A leucine sits in a loop just past an early strand of our target, offering a greasy side chain to any partner that comes by. Around it, the site includes short strands and a stretch dotted with acidic residues. The target is a DksA C4-type domain-containing protein from Streptomyces, possibly just one domain of it, and our binder is a nanobody. Every structure and binding effect you will hear about is computed, not measured.

The target's sequence is: MLAVSERVTGLNGAPDQTIWHKPVGRIVDEWQNIACSAEEGILSPRAKEDVPIRLDRENEAWCPDCLNLHRQQRRATTQEPPR

The starting nanobody is: QVQLQESGGGLVQAGGSLRLSCAKSGRTFRINIMGWFRQAPGKEREFVAAIFVYNGITNYADSVKGRFTILRDKGMNTAYLQMNSLEPEDTAVYYCAARDPRNSKGDEMDFWGQGTQVTVSS

Predicted starting complex, target first:
């Protein structure tokens, strides 16, 4: 899935976490809109990547809402929409 | 504007348990980490516990590890601090805090609650 990363700095020496989001539209003024929020996004994002749905690295996760929206979109393009 | 409101503080005997709650309101801001801090009289505010919002990974100050548990309610922007085996040294004002994902600087928290007093008697 094409994704954009959010780095979350850990507290008290905890390792940073990388959170993958579904991007919406192009970057405008260093701002990347993301699917899980109509009003929020990522400032100065790193390059978008094609990220596997199953993550196998430590300190990475999908935003659950972005992942759910991706799955709903796949269902809509391959079969009738859910009720 | 994110607002944080703590509840659940009070007086408890040593060895007892208490659960603090922190409710987030203000629907326009997403947060990516929530945490608890505390400040005893005459001391600097110190880190207690944190939870990464998206994956639920937690970390704790050494002084509370094994006694305190930070929890998050899925679908309801609420964090909890379960405090077990309380000691007089845990007496402090406890603050909930959250970070704005648009501010990527270091260890700073962007939003703070008003604080709730926890008092542990001998």
């Amino acid at each position: 899935m094409l994704a954009v990363s959010e780095r979350v700095t850990g507290l008290n020496g905890a390792p940073d976490q990388t959170i993958w989001h579904k991007p919406v539209g192009r970057i405008v003024d260093e701002w990347q809109n993301i699917a899980c929020s109509a009003e929020e996004g990522i400032l100065s994002p790193r390059a978008k990547e094609d990220v596997p749905i199953r993550l196998d690295r430590e300190n990475e996760a999908w935003c659950p809402d972005c992942l759910n929206l991706h799955r709903q979109q796949r269902r809509a393009t391959t079969q009738e929409p859910p009720r | 504007q994110v607002q944080l409101q703590e509840s659940g503080g009070g007086l408890v005997q040593a060895g007892g348990s208490l659960r603090l709650s922190c409710a987030k309101s203000g629907r326009t801001f997403r947060i990516n980490i929530m945490g608890w801090f505390r400040q005893a009289p005459g001391k600097e505010r110190e880190f207690v516990a944190a939870i990464f919002v998206y994956n639920g990974i937690t970390n704790y100050a050494d002084s509370v590890k094994g006694r305190f548990t930070i929890l998050r309610d899925k679908g309801m922007n609420t964090a909890y601090l379960q405090m077990n085996s309380l000691e007089p040294e845990d007496t402090a004002v406890y603050y909930c805090a959250a970070r704005d994902p648009r501010n990527s600087k270091g260890d700073e928290m962007d939003f703070w609650g008003q604080g709730t007093q926890v008092t542990v008697s001998s």

We number straight along each chain, without an antibody numbering scheme. That leucine is the target's Leu11, and at the start the binder surrounds it with Ile33, Phe47, Ala50 and Met109. In CDR1, the binder's Arg30 pairs with the target's Glu6 and Glu40. In CDR2, Phe52 and Tyr54 lie against the target's strands, while from CDR3, Arg99 hydrogen-bonds to the backbone of the target's Thr9. A script picks mutations in the binder, and we compare each candidate with the parent, the best design so far.

Where p.Arg102Leu is made, the binder's predicted affinity is preserved. This CDR3 arginine rests against the target's Trp31, and leucine does the same, which suggests that the contact needs no positive charge. We keep the parent.

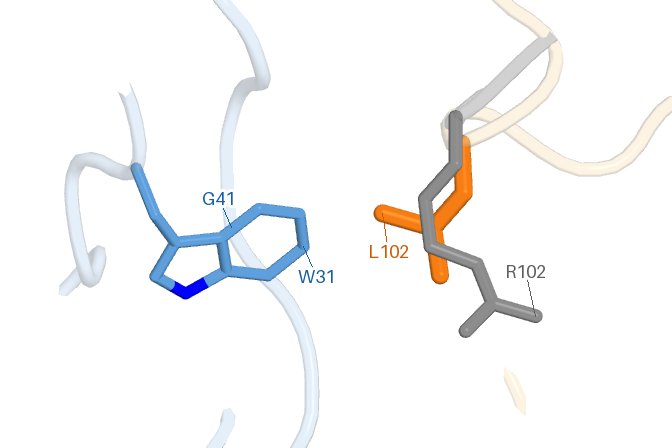
Here is p.Arg102Leu near the target's Trp31 and Gly41, with the old side chain gray, the new one orange and the target's residues blue. Dashes in these pictures mark polar contacts in a single prediction; the description keeps to bonds found in a majority of the models.

The combination p.Thr28Val + p.Asn55His + p.Arg102Ser renders the binder far less sticky in the prediction. In the parent, Thr28 grazes the target's Glu40, Asn55 hydrogen-bonds to its Gln17, and Arg102 leans on its Trp31. The candidate finds no reliable docked position, so we can neither describe new contacts nor blame one mutation.

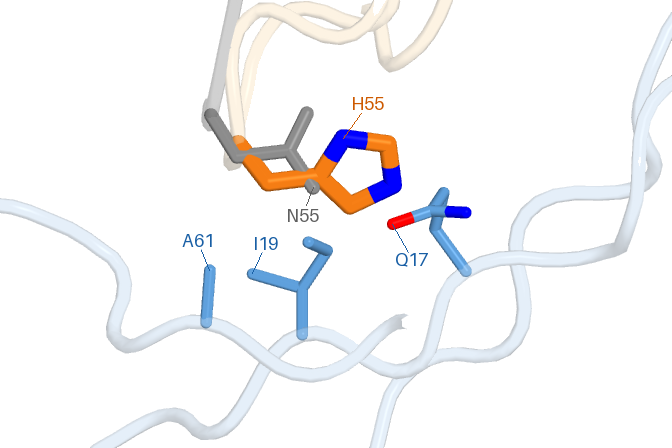
The variant is laid onto the earlier pose to show p.Asn55His beside the target's Gln17, Ile19 and Ala61.

Let's talk about p.Gly106Ile. It makes no real difference to predicted binding. The CDR3 glycine hardly reaches the target's Thr9, whereas isoleucine packs against it, and the binder's Asp107 picks up a hydrogen bond to the backbone of the target's Asn12. Extra contacts need not bring a gain, and the parent stays.

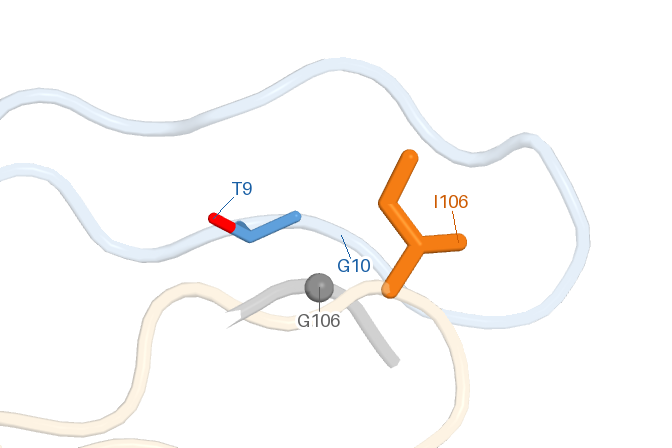
This is p.Gly106Ile with the target's Thr9 and Gly10.

For p.Thr28Tyr + p.Ile57Thr + p.Asn59Met, the computed result is a loss relative to the parent. Thr28 and Ile57 make only glancing contacts, but the binder's Asn59 hydrogen-bonds to the backbone of the target's Leu11, which methionine's side chain cannot do in the same way. That is only a suspect, since the mutations come together and the modelled complex is too uncertain to read.

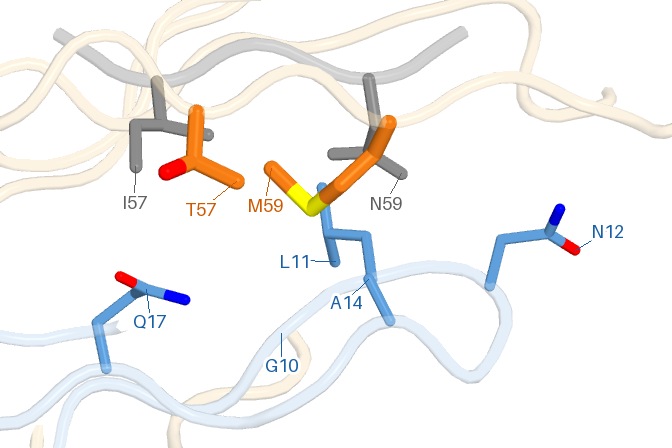
We see p.Asn59Met and p.Ile57Thr near the target's Leu11, Asn12, Ala14 and Gln17.

Given p.Asn55Thr, predicted binding rises. In CDR2, asparagine hydrogen-bonds to the target's Gln17 and touches its Ala61. Threonine keeps that bond and packs against the target's Gln17, Asn59 and Glu60. The binder's Phe52 and Ile57 gain contacts too, although its Ala50 and Arg102 lose theirs. A compact, branched side chain with a hydroxyl seems to seat this loop more snugly. This becomes the parent.

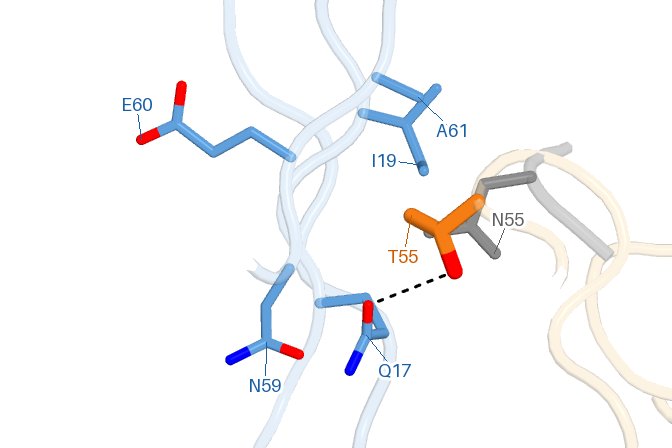
Here p.Asn55Thr is drawn among the target's Gln17, Ile19, Asn59, Glu60 and Ala61.

With p.Asn32Arg, modelled affinity climbs sharply. The CDR1 asparagine hydrogen-bonds to the target's Glu6 and touches its Val8. Arginine keeps the Val8 contact and forms salt bridges with both Glu6 and Glu40. Meanwhile the binder's Arg30 leaves Glu6 for the target's Cys36 and Asp65. The two arginines apparently share out the acidic patch and cover more of it. We carry this forward on top of Thr55.

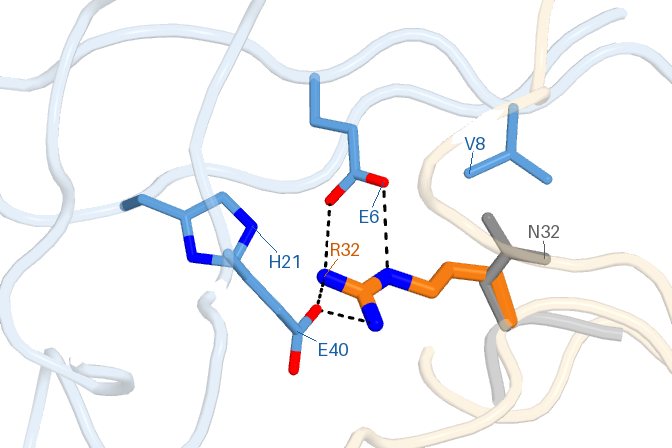
This view shows p.Asn32Arg with the target's Glu6, Val8, His21 and Glu40.

The set p.Ile33Asp + p.Tyr54Glu + p.Gly106Asp leaves the binder far less sticky, by prediction. Ile33 packs on the target's Val8 and Leu11, and aspartate largely gives that up. Glu54 still touches the target's Ile19, and Asp106 gains a hydrogen bond to its Thr9, but the binder's arginines lose their bridges from position 30 to Asp65 and from 32 to Glu40. Adding acids against a greasy and acidic surface plausibly hurts, though we cannot apportion the damage.

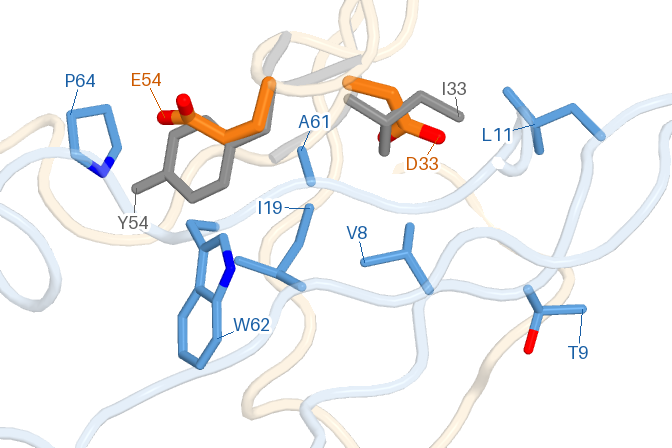
Here are p.Tyr54Glu and p.Ile33Asp, with the target's Val8, Leu11, Ile19 and Pro64 among the residues drawn.

Now consider p.Met34Asp. It badly hurts predicted binding. The methionine has no steady contact with the target, and aspartate only brushes the target's Leu11. This position usually points into a nanobody's core, so a buried charge may disturb CDR1. In keeping with that, the binder's Arg30 abandons the target's Cys36 and Asp65.

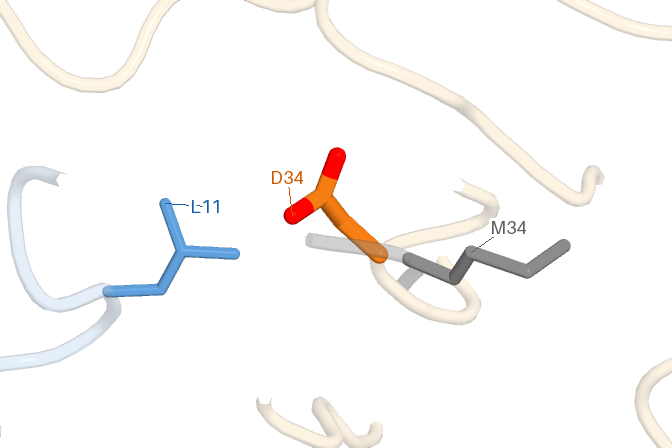
This is p.Met34Asp near the target's Leu11.

When we examine p.Asp107Glu, the computed result is parity with the parent. The CDR3 aspartate scarcely meets the target's Leu11, while the longer glutamate lies against its Gly10 and Leu11. The charge is the same, and the added reach brings no evident benefit, so the parent is unchanged.

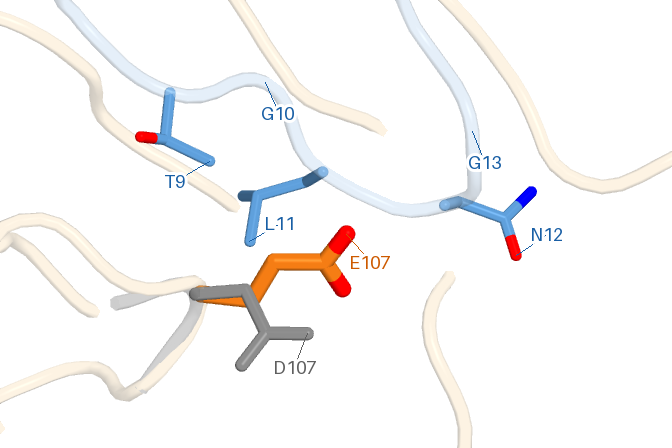
We see p.Asp107Glu along the target's loop from Thr9 to Gly13.

Predicted binding, given p.Arg99Ile, drops steeply. The arginine packs on the target's Thr9 and hydrogen-bonds to its backbone. Isoleucine touches the target's Leu11 instead, and has no side-chain donor. Apparently one more greasy contact is a poor exchange for that polar anchor.

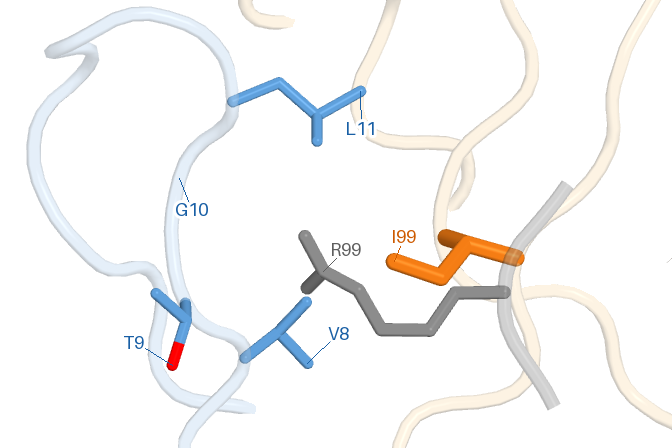
Here p.Arg99Ile faces the target's Val8, Thr9, Gly10 and Leu11.

Where p.Phe29Ser is made, predicted affinity slips. The CDR1 phenylalanine lies against the target's Glu40, and serine makes no lasting contact. The binder's Arg32 also loses Glu40, and its Arg30 loses the target's Cys36 and Asp65. A new bridge from the binder's Arg102 to Glu40 does not compensate. The ring may help hold both CDR1 arginines in place.

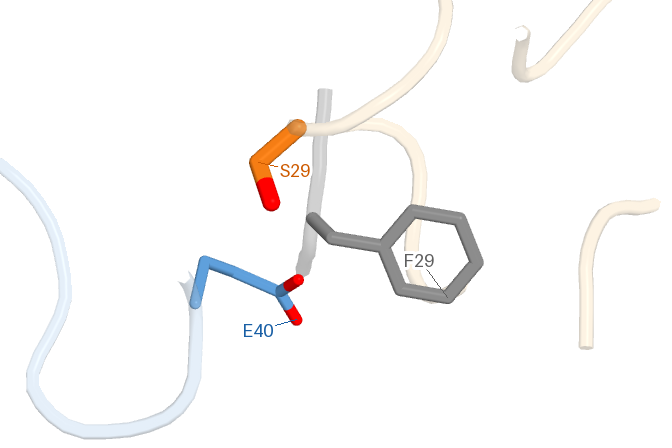
This is p.Phe29Ser beside the target's Glu40.

The mutation p.Arg30Tyr makes the binder less sticky in the model. Arginine touches the target's Cys36 and pairs with its Asp65. Tyrosine instead hydrogen-bonds to the target's Glu40 and the backbone of its Gly41. Other contacts shuffle, with the binder's Arg27 gaining a bridge to Glu40, its Arg32 losing one, and its Arg99 losing the bond to the target's Thr9. Neutral hydrogen bonds seem not to replace a positive charge here.

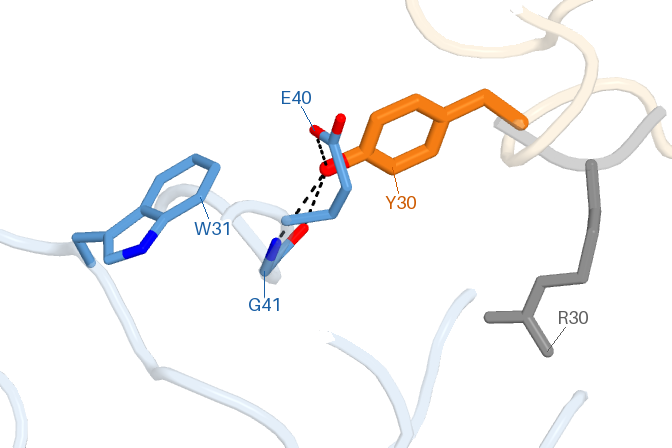
The old binder is laid onto the new pose to show p.Arg30Tyr with the target's Trp31, Glu40 and Gly41.

Let's turn to p.Pro101Gly + p.Gly106Ser + p.Asp107Glu. Together they help predicted binding. All three CDR3 positions only skim the target, before and after. What changes is around them: the binder's Ser104 now hydrogen-bonds to the target's Glu6, and its Phe29 reaches the target's Glu39. Perhaps exchanging a rigid proline and moving a glycine lets the loop settle differently. Glu107 alone was neutral, and we cannot single out either of the others. All three go into the new parent.

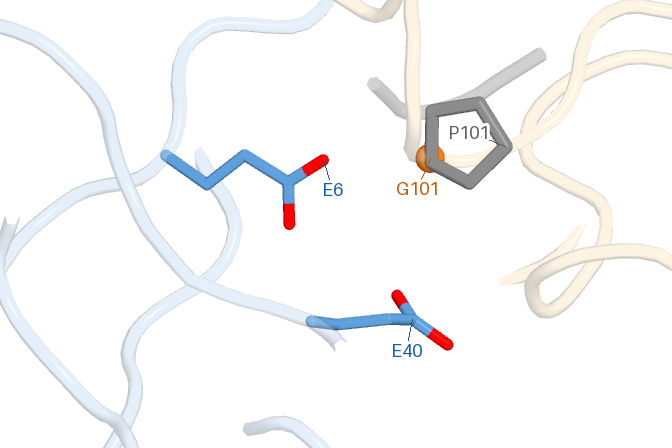
Here is p.Pro101Gly near the target's Glu6 and Glu40.

For the p.Arg32Lys variant, the prediction is a loss against that parent. Lysine keeps the salt bridge to the target's Glu6 and packs on its Val8 and Ile19, but the bridge to its Glu40 is gone. Charge alone seems insufficient, as arginine's broad guanidinium group can span two carboxylates more readily than lysine's amine.

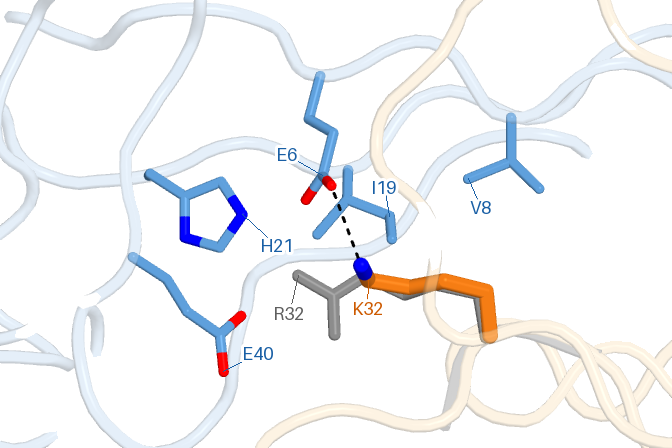
This view shows p.Arg32Lys among the target's Glu6, Val8, Ile19, His21 and Glu40.

With p.Arg99Gln, computed binding falls a long way. Glutamine can donate hydrogen bonds, yet it does not keep arginine's bond to the backbone of the target's Thr9, or any steady contact. The binder's Ser104 also lets go of the target's Glu6. Taken with the isoleucine result, this suggests that arginine's reach or charge matters, perhaps in organizing CDR3.

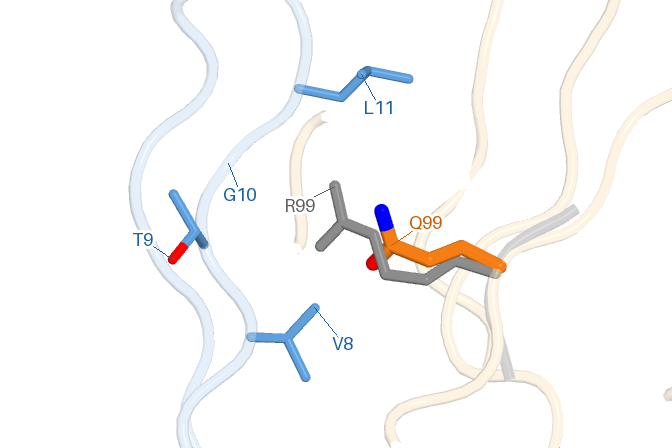
We see p.Arg99Gln opposite the target's Val8, Thr9, Gly10 and Leu11.

Where we make p.Arg30Lys, predicted affinity holds. Lysine retains the salt bridge to the target's Asp65 and the main-chain hydrogen bond to its Glu40. It gives up the Glu40 salt bridge but bonds to the backbone of the target's Cys36. Unlike position 32, this spot seems content with either long, positive side chain. The parent keeps its arginine.

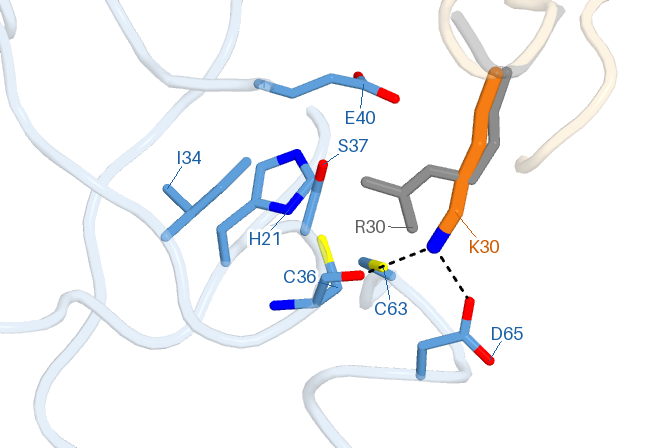
Here p.Arg30Lys is shown with the target's Cys36, Ser37, Glu40 and Asp65.

The combination p.Arg30Pro + p.Tyr54Ser + p.Arg99His renders the binder much less sticky, as predicted by the model. It removes the charge facing the target's Glu40 and Asp65, the ring lying on its Ile19, Cys63 and Pro64, and the arginine bonded to its Thr9. No trustworthy complex emerges, and with every CDR altered we cannot separate the effects.

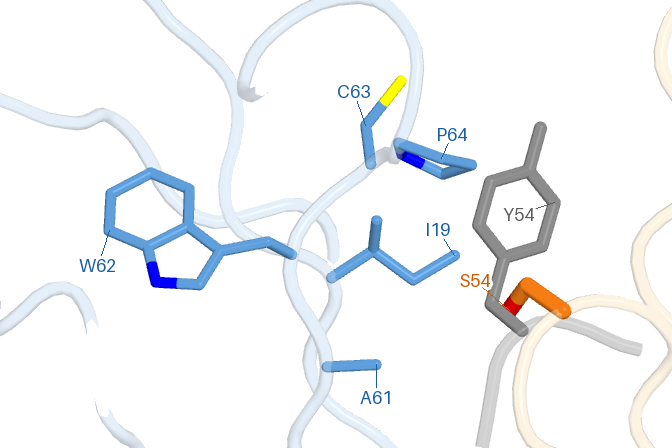
The variant is laid onto the earlier pose to show p.Tyr54Ser near the target's Ile19, Cys63 and Pro64.

Let's look at p.Arg32Asn + p.Ser104Thr + p.Ser106Ala. It hurts predicted binding severely. Asn32 keeps only the contact with the target's Val8, losing both salt bridges. Thr104 loses serine's hydrogen bonds to the target's Glu6 and Thr9, and the neighboring Lys105 also lets go of Thr9. Position 106 stays marginal. Undoing Arg32 probably costs something, given its earlier gain, but CDR3 may share the blame.

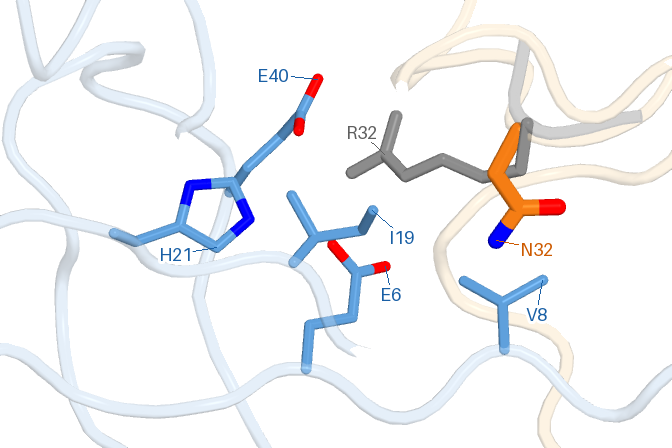
This is p.Arg32Asn with the target's Glu6, Val8 and Glu40.

Given p.Arg32Pro, predicted binding drops. Proline still touches the target's Val8 but cannot pair with its Glu6 or Glu40. The binder's Arg30 swings back to Glu6 and leaves the target's Cys36 and Asp65, much as in the starting design. Once again, one arginine seems unable to cover the whole acidic patch.

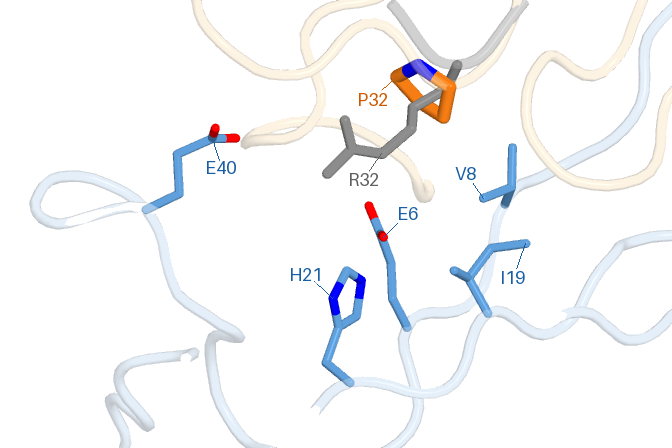
Here p.Arg32Pro sits among the target's Glu6, Val8, Ile19, His21 and Glu40.

So our best design carries p.Asn32Arg + p.Asn55Thr + p.Pro101Gly + p.Gly106Ser + p.Asp107Glu. It is predicted to bind far better than the start, and its interface is modelled with confidence.

Its sequence is: QVQLQESGGGLVQAGGSLRLSCAKSGRTFRIRIMGWFRQAPGKEREFVAAIFVYTGITNYADSVKGRFTILRDKGMNTAYLQMNSLEPEDTAVYYCAARDGRNSKSEEMDFWGQGTQVTVSS

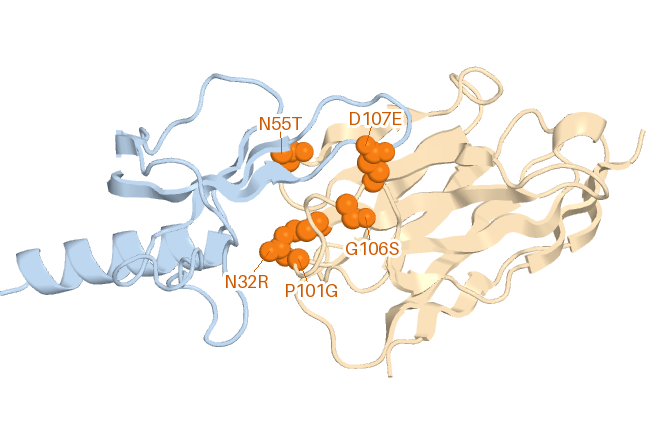
The whole final complex has the target in pale blue and the binder in pale orange, with side chains that differ from the start as orange spheres.

What does this target want from a binder? The predictions favor positive charge in CDR1, facing the target's Glu6, Glu40 and Asp65. That means arginine at binder position 32, and arginine or lysine at 30, with Phe29 alongside. In CDR2 they favor threonine at 55, against the target's Gln17. In CDR3 they favor arginine at 99, bonded to the backbone of the target's Thr9, and a loop that brings Ser104 and Lys105 up to that same stretch.

The modelled interface also keeps the binder's Ile33, Phe47 and Met109 around the target's Leu11, its Asn59 bonded to that leucine's backbone, and its Phe52 and Tyr54 against the strands, though none of these is tested alone. Binder positions 102, 106 and 107 each tolerate a single mutation with little predicted effect. The predictions argue against an acid in place of Met34, against adding several acids to the binding face at once, and against trading the arginines at 30, 32 or 99 for neutral side chains, even ones that make new contacts.